User: The target is the transcriptional regulator MraZ from Spirochaetales.

Target sequence: MLLTGEYIVRIDEKGRVSIPSKLRALLGVSQVVVTKGFDGECLAIFTPQFFDETVTNAIAGADGLQILSPTVRKFTRKFVSPSQNVDLDSNGRINIPPSLREHAQLELKQEIVLIGMGKYIELWNKEKYEALDSDESISDLAQELSRMNRS

Starting minibinder: GEEEEEEEAEEEAEEELERLYRLARIFYEKVRGGEIAADLSEEDNDNLAKFFGYMAFVSVLLEDDVLDLEEYRDIISFARMARRALRRVLASQ

Predicted structure:
């Protein structure tokens, strides 16, 4: 099943975020993996199984690179190493680790945006999300690459 | 020379990334429009995991301000693999 929808929720004073019940039902797990998002200013939330498959496929695609190559090491440092397994509590909340809160500029007691991205969830600072100049949901990565053509 | 090879690789990387993002846009538009089956097959899930894995590599490489020839070649390779994986998902729909 595909994860869809945009949800505004509040991070509480203990750093916890409620996963909306629709997303929680679709995830179907009691533990998630939280790491840095693909564009660097958000967080990504995966099921453990999909995260493992994503990392495994990324490393397998790098077959022509040694495990210690600069590229594989950079991928590991930027995507794999910051990831943390986080349990959903009985109320469906996850505690966002402080280092990941700092990365995404998430302040306690503020509103944040959760976005279903098909197979994973993005978590954004609300102001950062609203400041995105995008009429399209994929737009940030596409806009970054379009800027390469203007340089 | 080496500068000329880097310029050619940069241009090729831009072309491959543009093709990848056009296909990704089509995919997400279909997801949003309800045109992708809600219960993906095991093969489609595997191909999506490949797509996101390769995209994660591309994203990490693109964080650098200045890329060298080998990094451009890695981007080209991962972008092609990502596009192939996503095209297989779309073809099964």
């Amino acid at each position: 099943m595909l994860l869809t929808g945009e949800y505004i929720v509040r991070i509480d004073e203990k750093g916890r975020v409620s996963i909306p019940s629709k997303l929680r039902a679709l995830l179907g797990v009691s533990q998630v993996v939280v790491t840095k998002g693909f564009d660097g200013e958000c967080l990504a939330i995966f099921t453990p199984q999909f995260f493992d498959e994503t990392v495994t496929n990324a490393i397998a695609g790098a077959d022509g690179l040694q495990i210690l190559s600069p590229t594989v090491r950079k991928f590991t440092r930027k995507f794999v190493s910051p990831s943390q397994n986080v349990d959903l509590d009985s109320n469906g909340r996850i505690n966002i680790p402080p280092s990941l809160r700092e990365h995404a500029q998430l302040e306690l007691k503020q509103e944040i945006v959760l976005i279903g991205m098909g197979k994973y969830i993005e978590l954004w600072n609300k102001e950062k999300y609203e400041a995105l100049d995008s009429d399209e949901s994929i737009s940030d990565l596409a806009q970054e690459l379009s800027r390469m053509n203007r340089s | 020379g080496e500068e000329e090879e880097e310029e050619e690789a940069e241009e090729e990387a831009e072309e491959e990334l543009e093709r990848l993002y056009r296909l990704a846009r089509i995919f997400y538009e279909k997801v949003r429009g309800g045109e992708i089956a809600a219960d993906l097959s095991e093969e489609d899930n595997d191909n999506l995991a490949k797509f996101f894995g390769y995209m994660a590599f591309v994203s990490v490489l693109l964080e650098d301000d200045v890329l060298d020839l080998e990094e451009y070649r890695d981007i080209i390779s991962f972008a092609r693999m990502a596009r192939r994986a996503l095209r297989r998902v779309l073809a099964s729909q």

Model: All the structures and binding effects discussed here come from computation, not from laboratory measurement.

User: Is R25→D in the binder bad news for predicted binding?

Model: No, it is predicted to be neither good nor bad. R25, on the binder's first helix, rests against target I138, while the shorter aspartate finds no lasting partner. That contact seems dispensable, and the starting design remains the template, the best design so far and the base for the next variant.

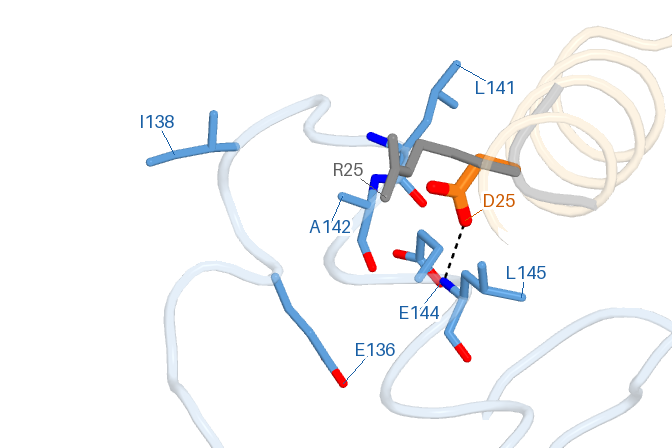
R25→D near target I138, L141, A142 and L145, with the old side chain gray, the new one orange and target residues blue. These views use one predicted model apiece and draw its polar contacts as dashes; only those that persist from model to model count as bonds in the text.

User: True or false: A49→Y/D64→Y weakens modelled binding.

Model: True, it becomes far weaker in the prediction. In the template, A49 on helix 2 sits against target F50 and E53, and D64 in the following loop forms a salt bridge with target K74. The variant cannot be placed reliably on the target. Tyrosine may crowd the alanine's space, or the lost charge pair may matter, but the two mutations cannot be separated. Neither is kept.

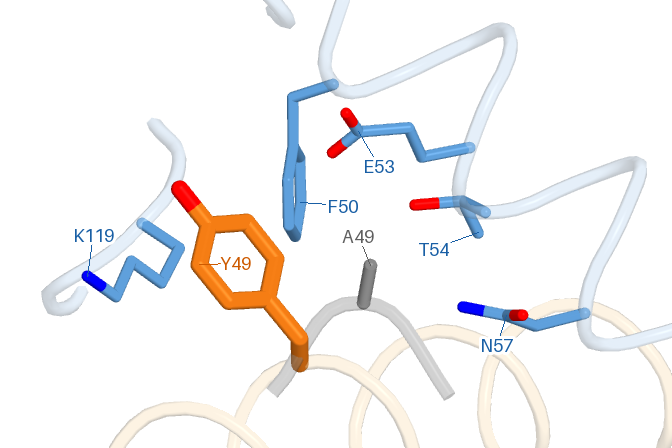
A49→Y with target F50, E53, T54, N57 and K119.

User: How does the E71→D variant fare against the template?

Model: It is predicted to fare about equally. E71 on the binder's third helix forms a salt bridge with target K74, which aspartate, one carbon shorter, only grazes. Elsewhere, binder S59 gains contact with target F38, while binder F57 and L62 lose target A62 and L145, respectively. A full salt bridge seems unnecessary here, and the template stays.

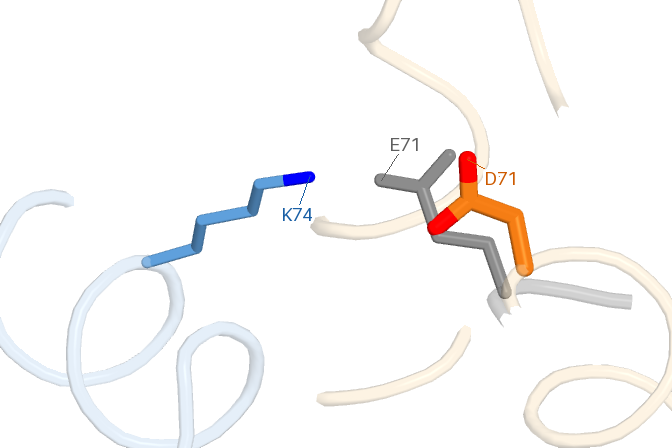
E71→D beside target K74.

User: Does L48→K/F52→L retain, exceed or fall short of the template's computed binding?

Model: It falls far short in the model. Both positions lie on helix 2, where L48 leans on target K119 and F52 nestles among target F38, F50, K119 and Y120. No dependable binding arrangement emerges for the variant. A lysine beside K119 could be repelled, and leucine offers less surface than phenylalanine, but this pair alone cannot show which matters. Both are dropped.

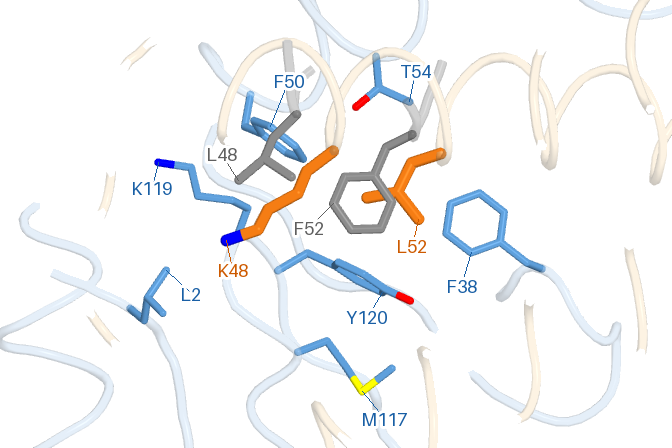
L48→K/F52→L among target residues including F38, F50, K119 and Y120.

User: Briefly: R25→Y and binding?

Model: Essentially no predicted effect. Tyrosine lies against target I138, as arginine does. With aspartate also tolerated, binder position 25 looks permissive, and the template keeps arginine.

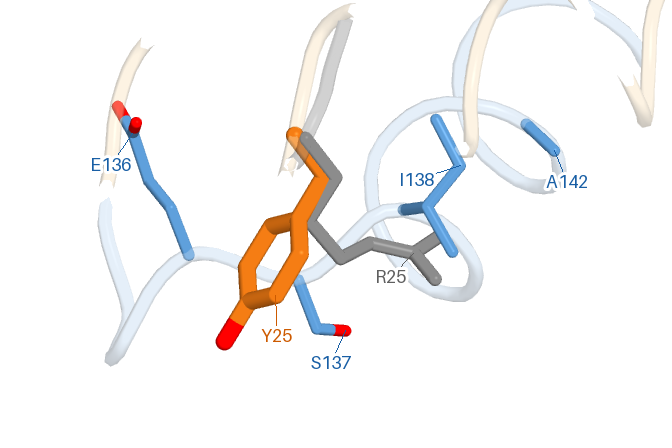
R25→Y near target E136, S137, I138 and A142.

User: Is V31→L bad news for binding?

Model: No, the prediction is good news. V31 on helix 1 touches target L2. Leucine keeps that contact and also reaches target T4 and G118. The longer nonpolar side chain probably fills space that valine leaves open beside the target's N-terminus. This variant becomes the template.

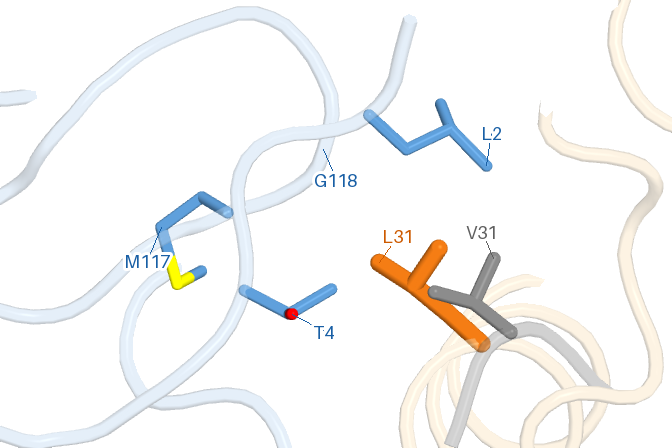
V31→L with target L2, T4, M117 and G118.

User: True or false: Y21→H/L48→N makes it a weaker binder.

Model: True, it is predicted to be much weaker. Y21 on helix 1 lies against target L141, whereas histidine holds no stable contact. Asparagine at 48 only brushes target K119. The binder shifts: its V60 picks up target F79 and its F78 and M81 reach target L145, but its Y28 loses target M117 and its L31 loses target L2 and T4. Both mutations trade nonpolar surface for polar groups, a plausible cause, though neither can be singled out. The template is unchanged.

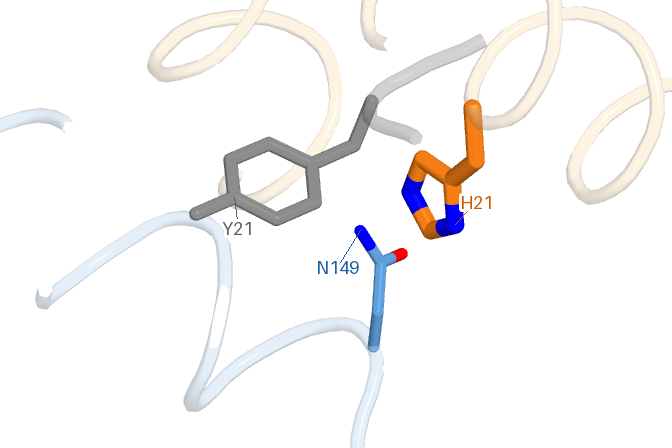
Y21→H with target N149, the old binder superimposed on the new pose.

User: How does A38→Q compare with the template?

Model: It fares better in the model. A38, in the loop after helix 1, makes a backbone-to-backbone hydrogen bond with target M1. Glutamine instead hydrogen-bonds to the backbone of target L2 and lies against that residue, and the binder's position shifts. A longer side chain with a polar tip plausibly holds the target's N-terminus better. The template now carries V31→L/A38→Q.

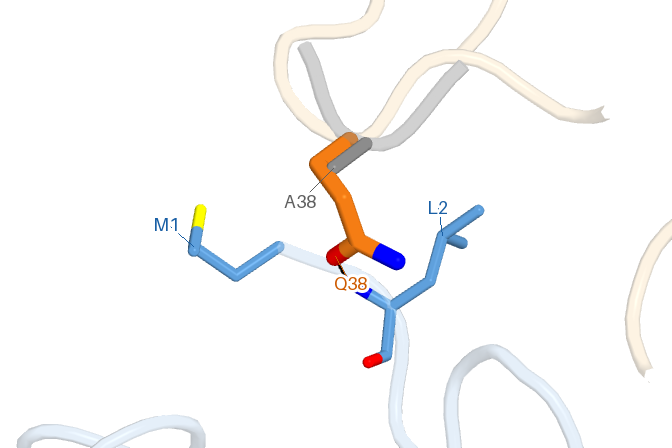
A38→Q beside target M1 and L2.

User: Does E70→D retain, exceed or fall short of the template's binding?

Model: It is predicted to fall short. E70 on helix 3 only skims target P70 and T71. Aspartate has no persistent contact, although binder Q38 gains one with target M1. Such small changes do not readily explain the decline. Aspartate's lower preference for helices might contribute, and glutamate stays.

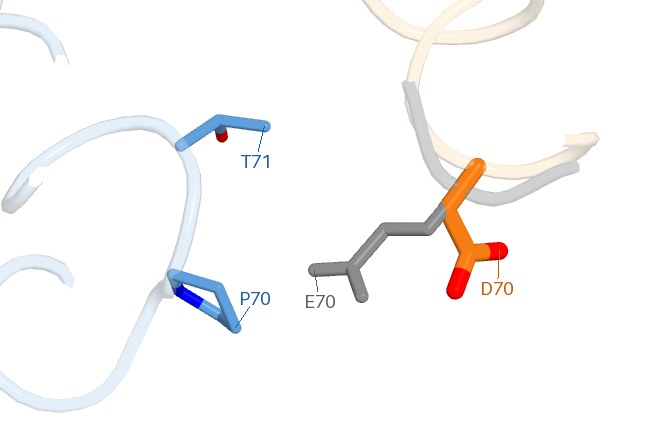
E70→D near target P70 and T71.

User: Briefly: F57→M and binding?

Model: Little computed change. F57 on helix 2 sits against target A58, T71, V72 and F75. Methionine keeps these except V72, and binder F78 loses touch with target A58. A flexible hydrophobic side chain apparently substitutes for the ring, but with no clear gain the template keeps phenylalanine.

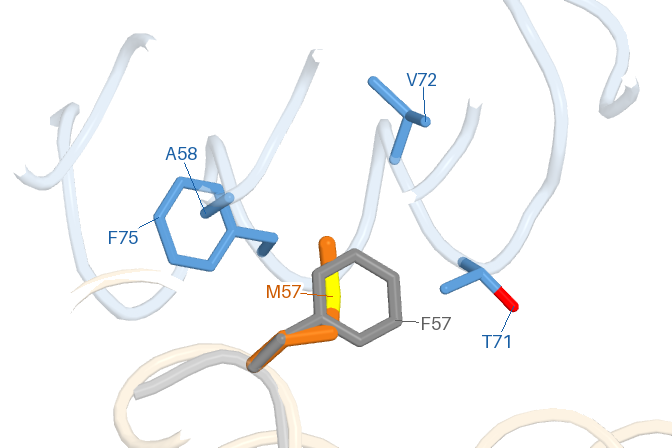
F57→M among target A58, T71, V72 and F75.

User: Is L17→I bad news?

Model: Yes, it is bad news for predicted binding. In the current template, L17 on helix 1 has no sustained target contact, while isoleucine meets target L145, so the contacts do not explain the result. The branch near isoleucine's backbone may suit the helix less well. Leucine stays.

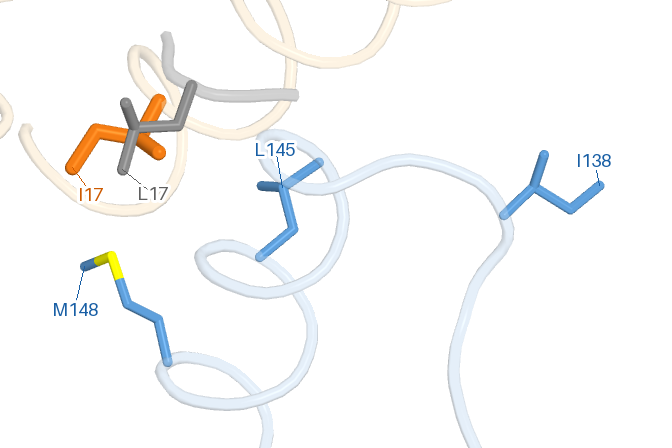
L17→I near target I138, L145 and M148.

User: True or false: L48→E weakens binding.

Model: True, predicted binding is far weaker. Binder L48 rests on target K119, and although glutamate could in principle pair with that lysine, the variant has no trustworthy placement on the target. This mutation stands alone, so position 48 itself matters. Leucine probably covers the lysine's hydrocarbon stem, which would also fit the poor predictions for the pairs containing lysine or asparagine here. The template keeps L48.

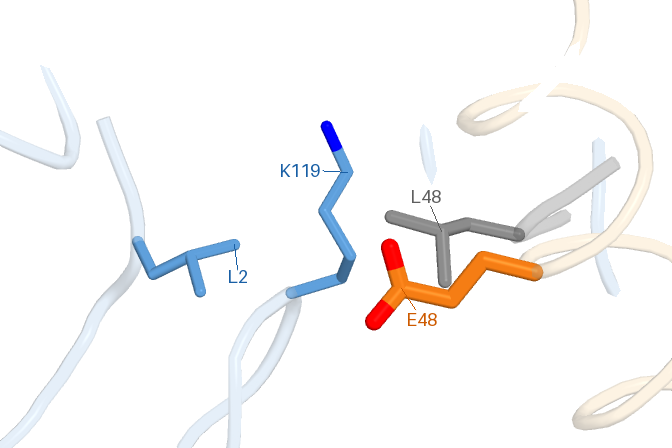
L48→E with target L2 and K119.

User: How does E18→R/E71→T fare against the template?

Model: It is expected to fare much worse. Position 18 on helix 1 makes no stable target contact with either side chain. Threonine at binder position 71 loses the salt bridge to target K74 and gains nothing in its place. Since aspartate is tolerated there, negative charge may matter more than the bridge itself, but E18→R could also be responsible. Neither mutation carries forward.

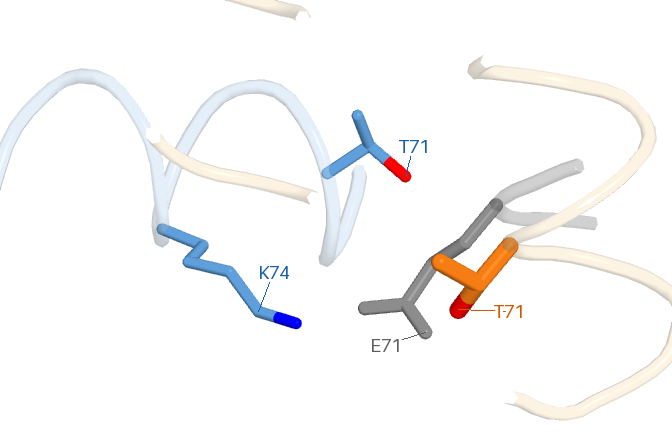
E71→T near target T71 and K74.

User: Does L40→I/F52→L retain, exceed or fall short of the template's binding?

Model: It exceeds it in the prediction. At loop position 40, isoleucine touches target L2 just as leucine does. On helix 2, the template's F52 contacts target F50, K119 and Y120, while L52 contacts F38, F50 and Y120.

Binder Q38 also gains target M1, and binder N45 meets target F50 and hydrogen-bonds to target E53. In exchange, binder Y28 loses its hydrogen bond to the target's M117 backbone, and binder Y54 and F78 lose target N57 and A58, respectively. Leucine may settle well among the aromatic rings, but neither mutation can take the credit alone. Its tolerance here does point to L48→K as the likelier problem in the earlier pair. Both mutations join the template.

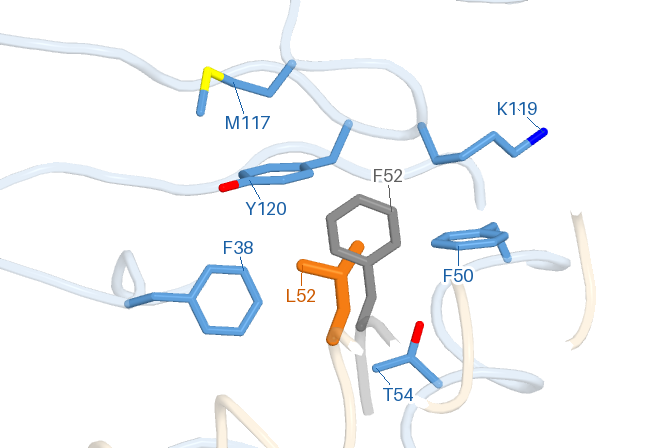
F52→L among target residues including F38, F50, K119 and Y120.

User: Briefly: R32→A and binding?

Model: No appreciable effect is predicted. Neither side chain at this helix 1 position engages the target steadily. Binder D74 and F78 gain contact with target L65, and binder Q38 loses target M1, with no evident net benefit. The template keeps arginine.

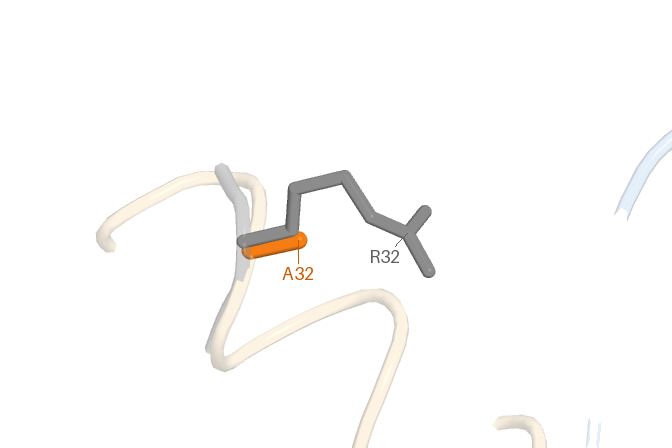
R32→A, with no target residue near enough to be drawn.

User: Is A37→R bad news for binding?

Model: No, the modelled effect is neither good nor bad. Alanine and arginine at this binder loop position both make only glancing contact with target L2, suggesting that the side chain points mostly into solvent. The template stays as it is.

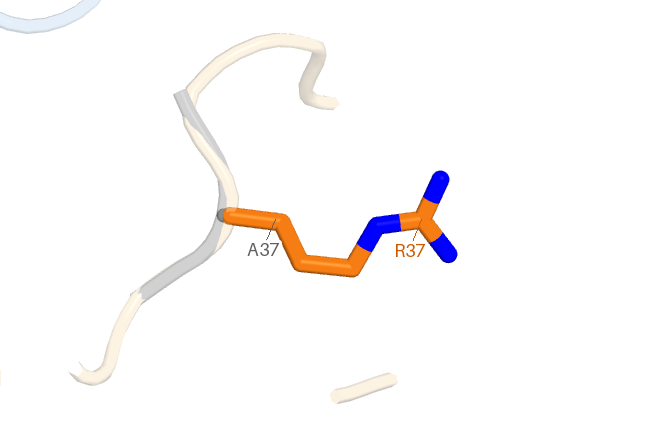
A37→R, with no target residue within drawing range.

User: Which design is best overall, and what does this target want from a binder?

Model: The best carries V31→L/A38→Q/L40→I/F52→L and is predicted to bind far better than the starting design, with a confidently modelled interface.

Final sequence: GEEEEEEEAEEEAEEELERLYRLARIFYEKLRGGEIAQDISEEDNDNLAKFLGYMAFVSVLLEDDVLDLEEYRDIISFARMARRALRRVLASQ

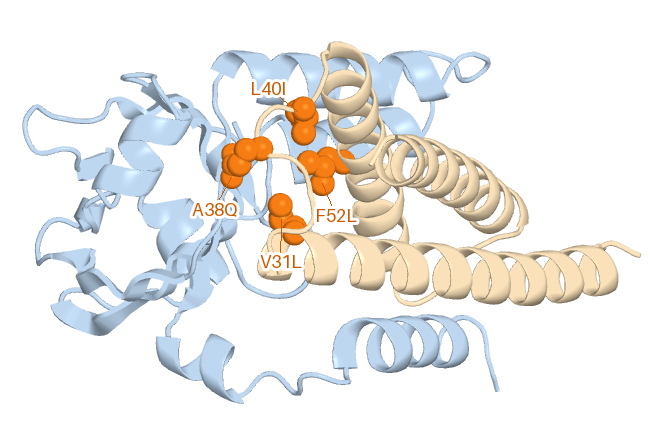
The final complex, with the target pale blue, the binder pale orange and side chains that differ from the start shown as orange spheres.

The predictions favor a hydrophobic face on binder helix 2: leucine at 48 against target K119, a nonpolar residue such as leucine at 52 among target F38, F50 and Y120, and phenylalanine or methionine at 57 by target F75. Binder A56 and V60 extend this face, though neither is varied. The predictions also favor enclosing target L2 with binder L31, I36 and I40, with Q38 hydrogen-bonding to its backbone.

At the edge, binder E63 pairs with target K78, and binder D64 and E71 with target K74, where aspartate at 71 serves about as well. Binder positions 25, 32 and 37 tolerate the changes tried.

The predictions argue against charged or polar residues at binder position 48, isoleucine at 17 and aspartate at 70. More tentatively, since the evidence comes only from paired mutations, they favor keeping binder A49 small, Y21 and E18 as they are, and positions 64 and 71 acidic.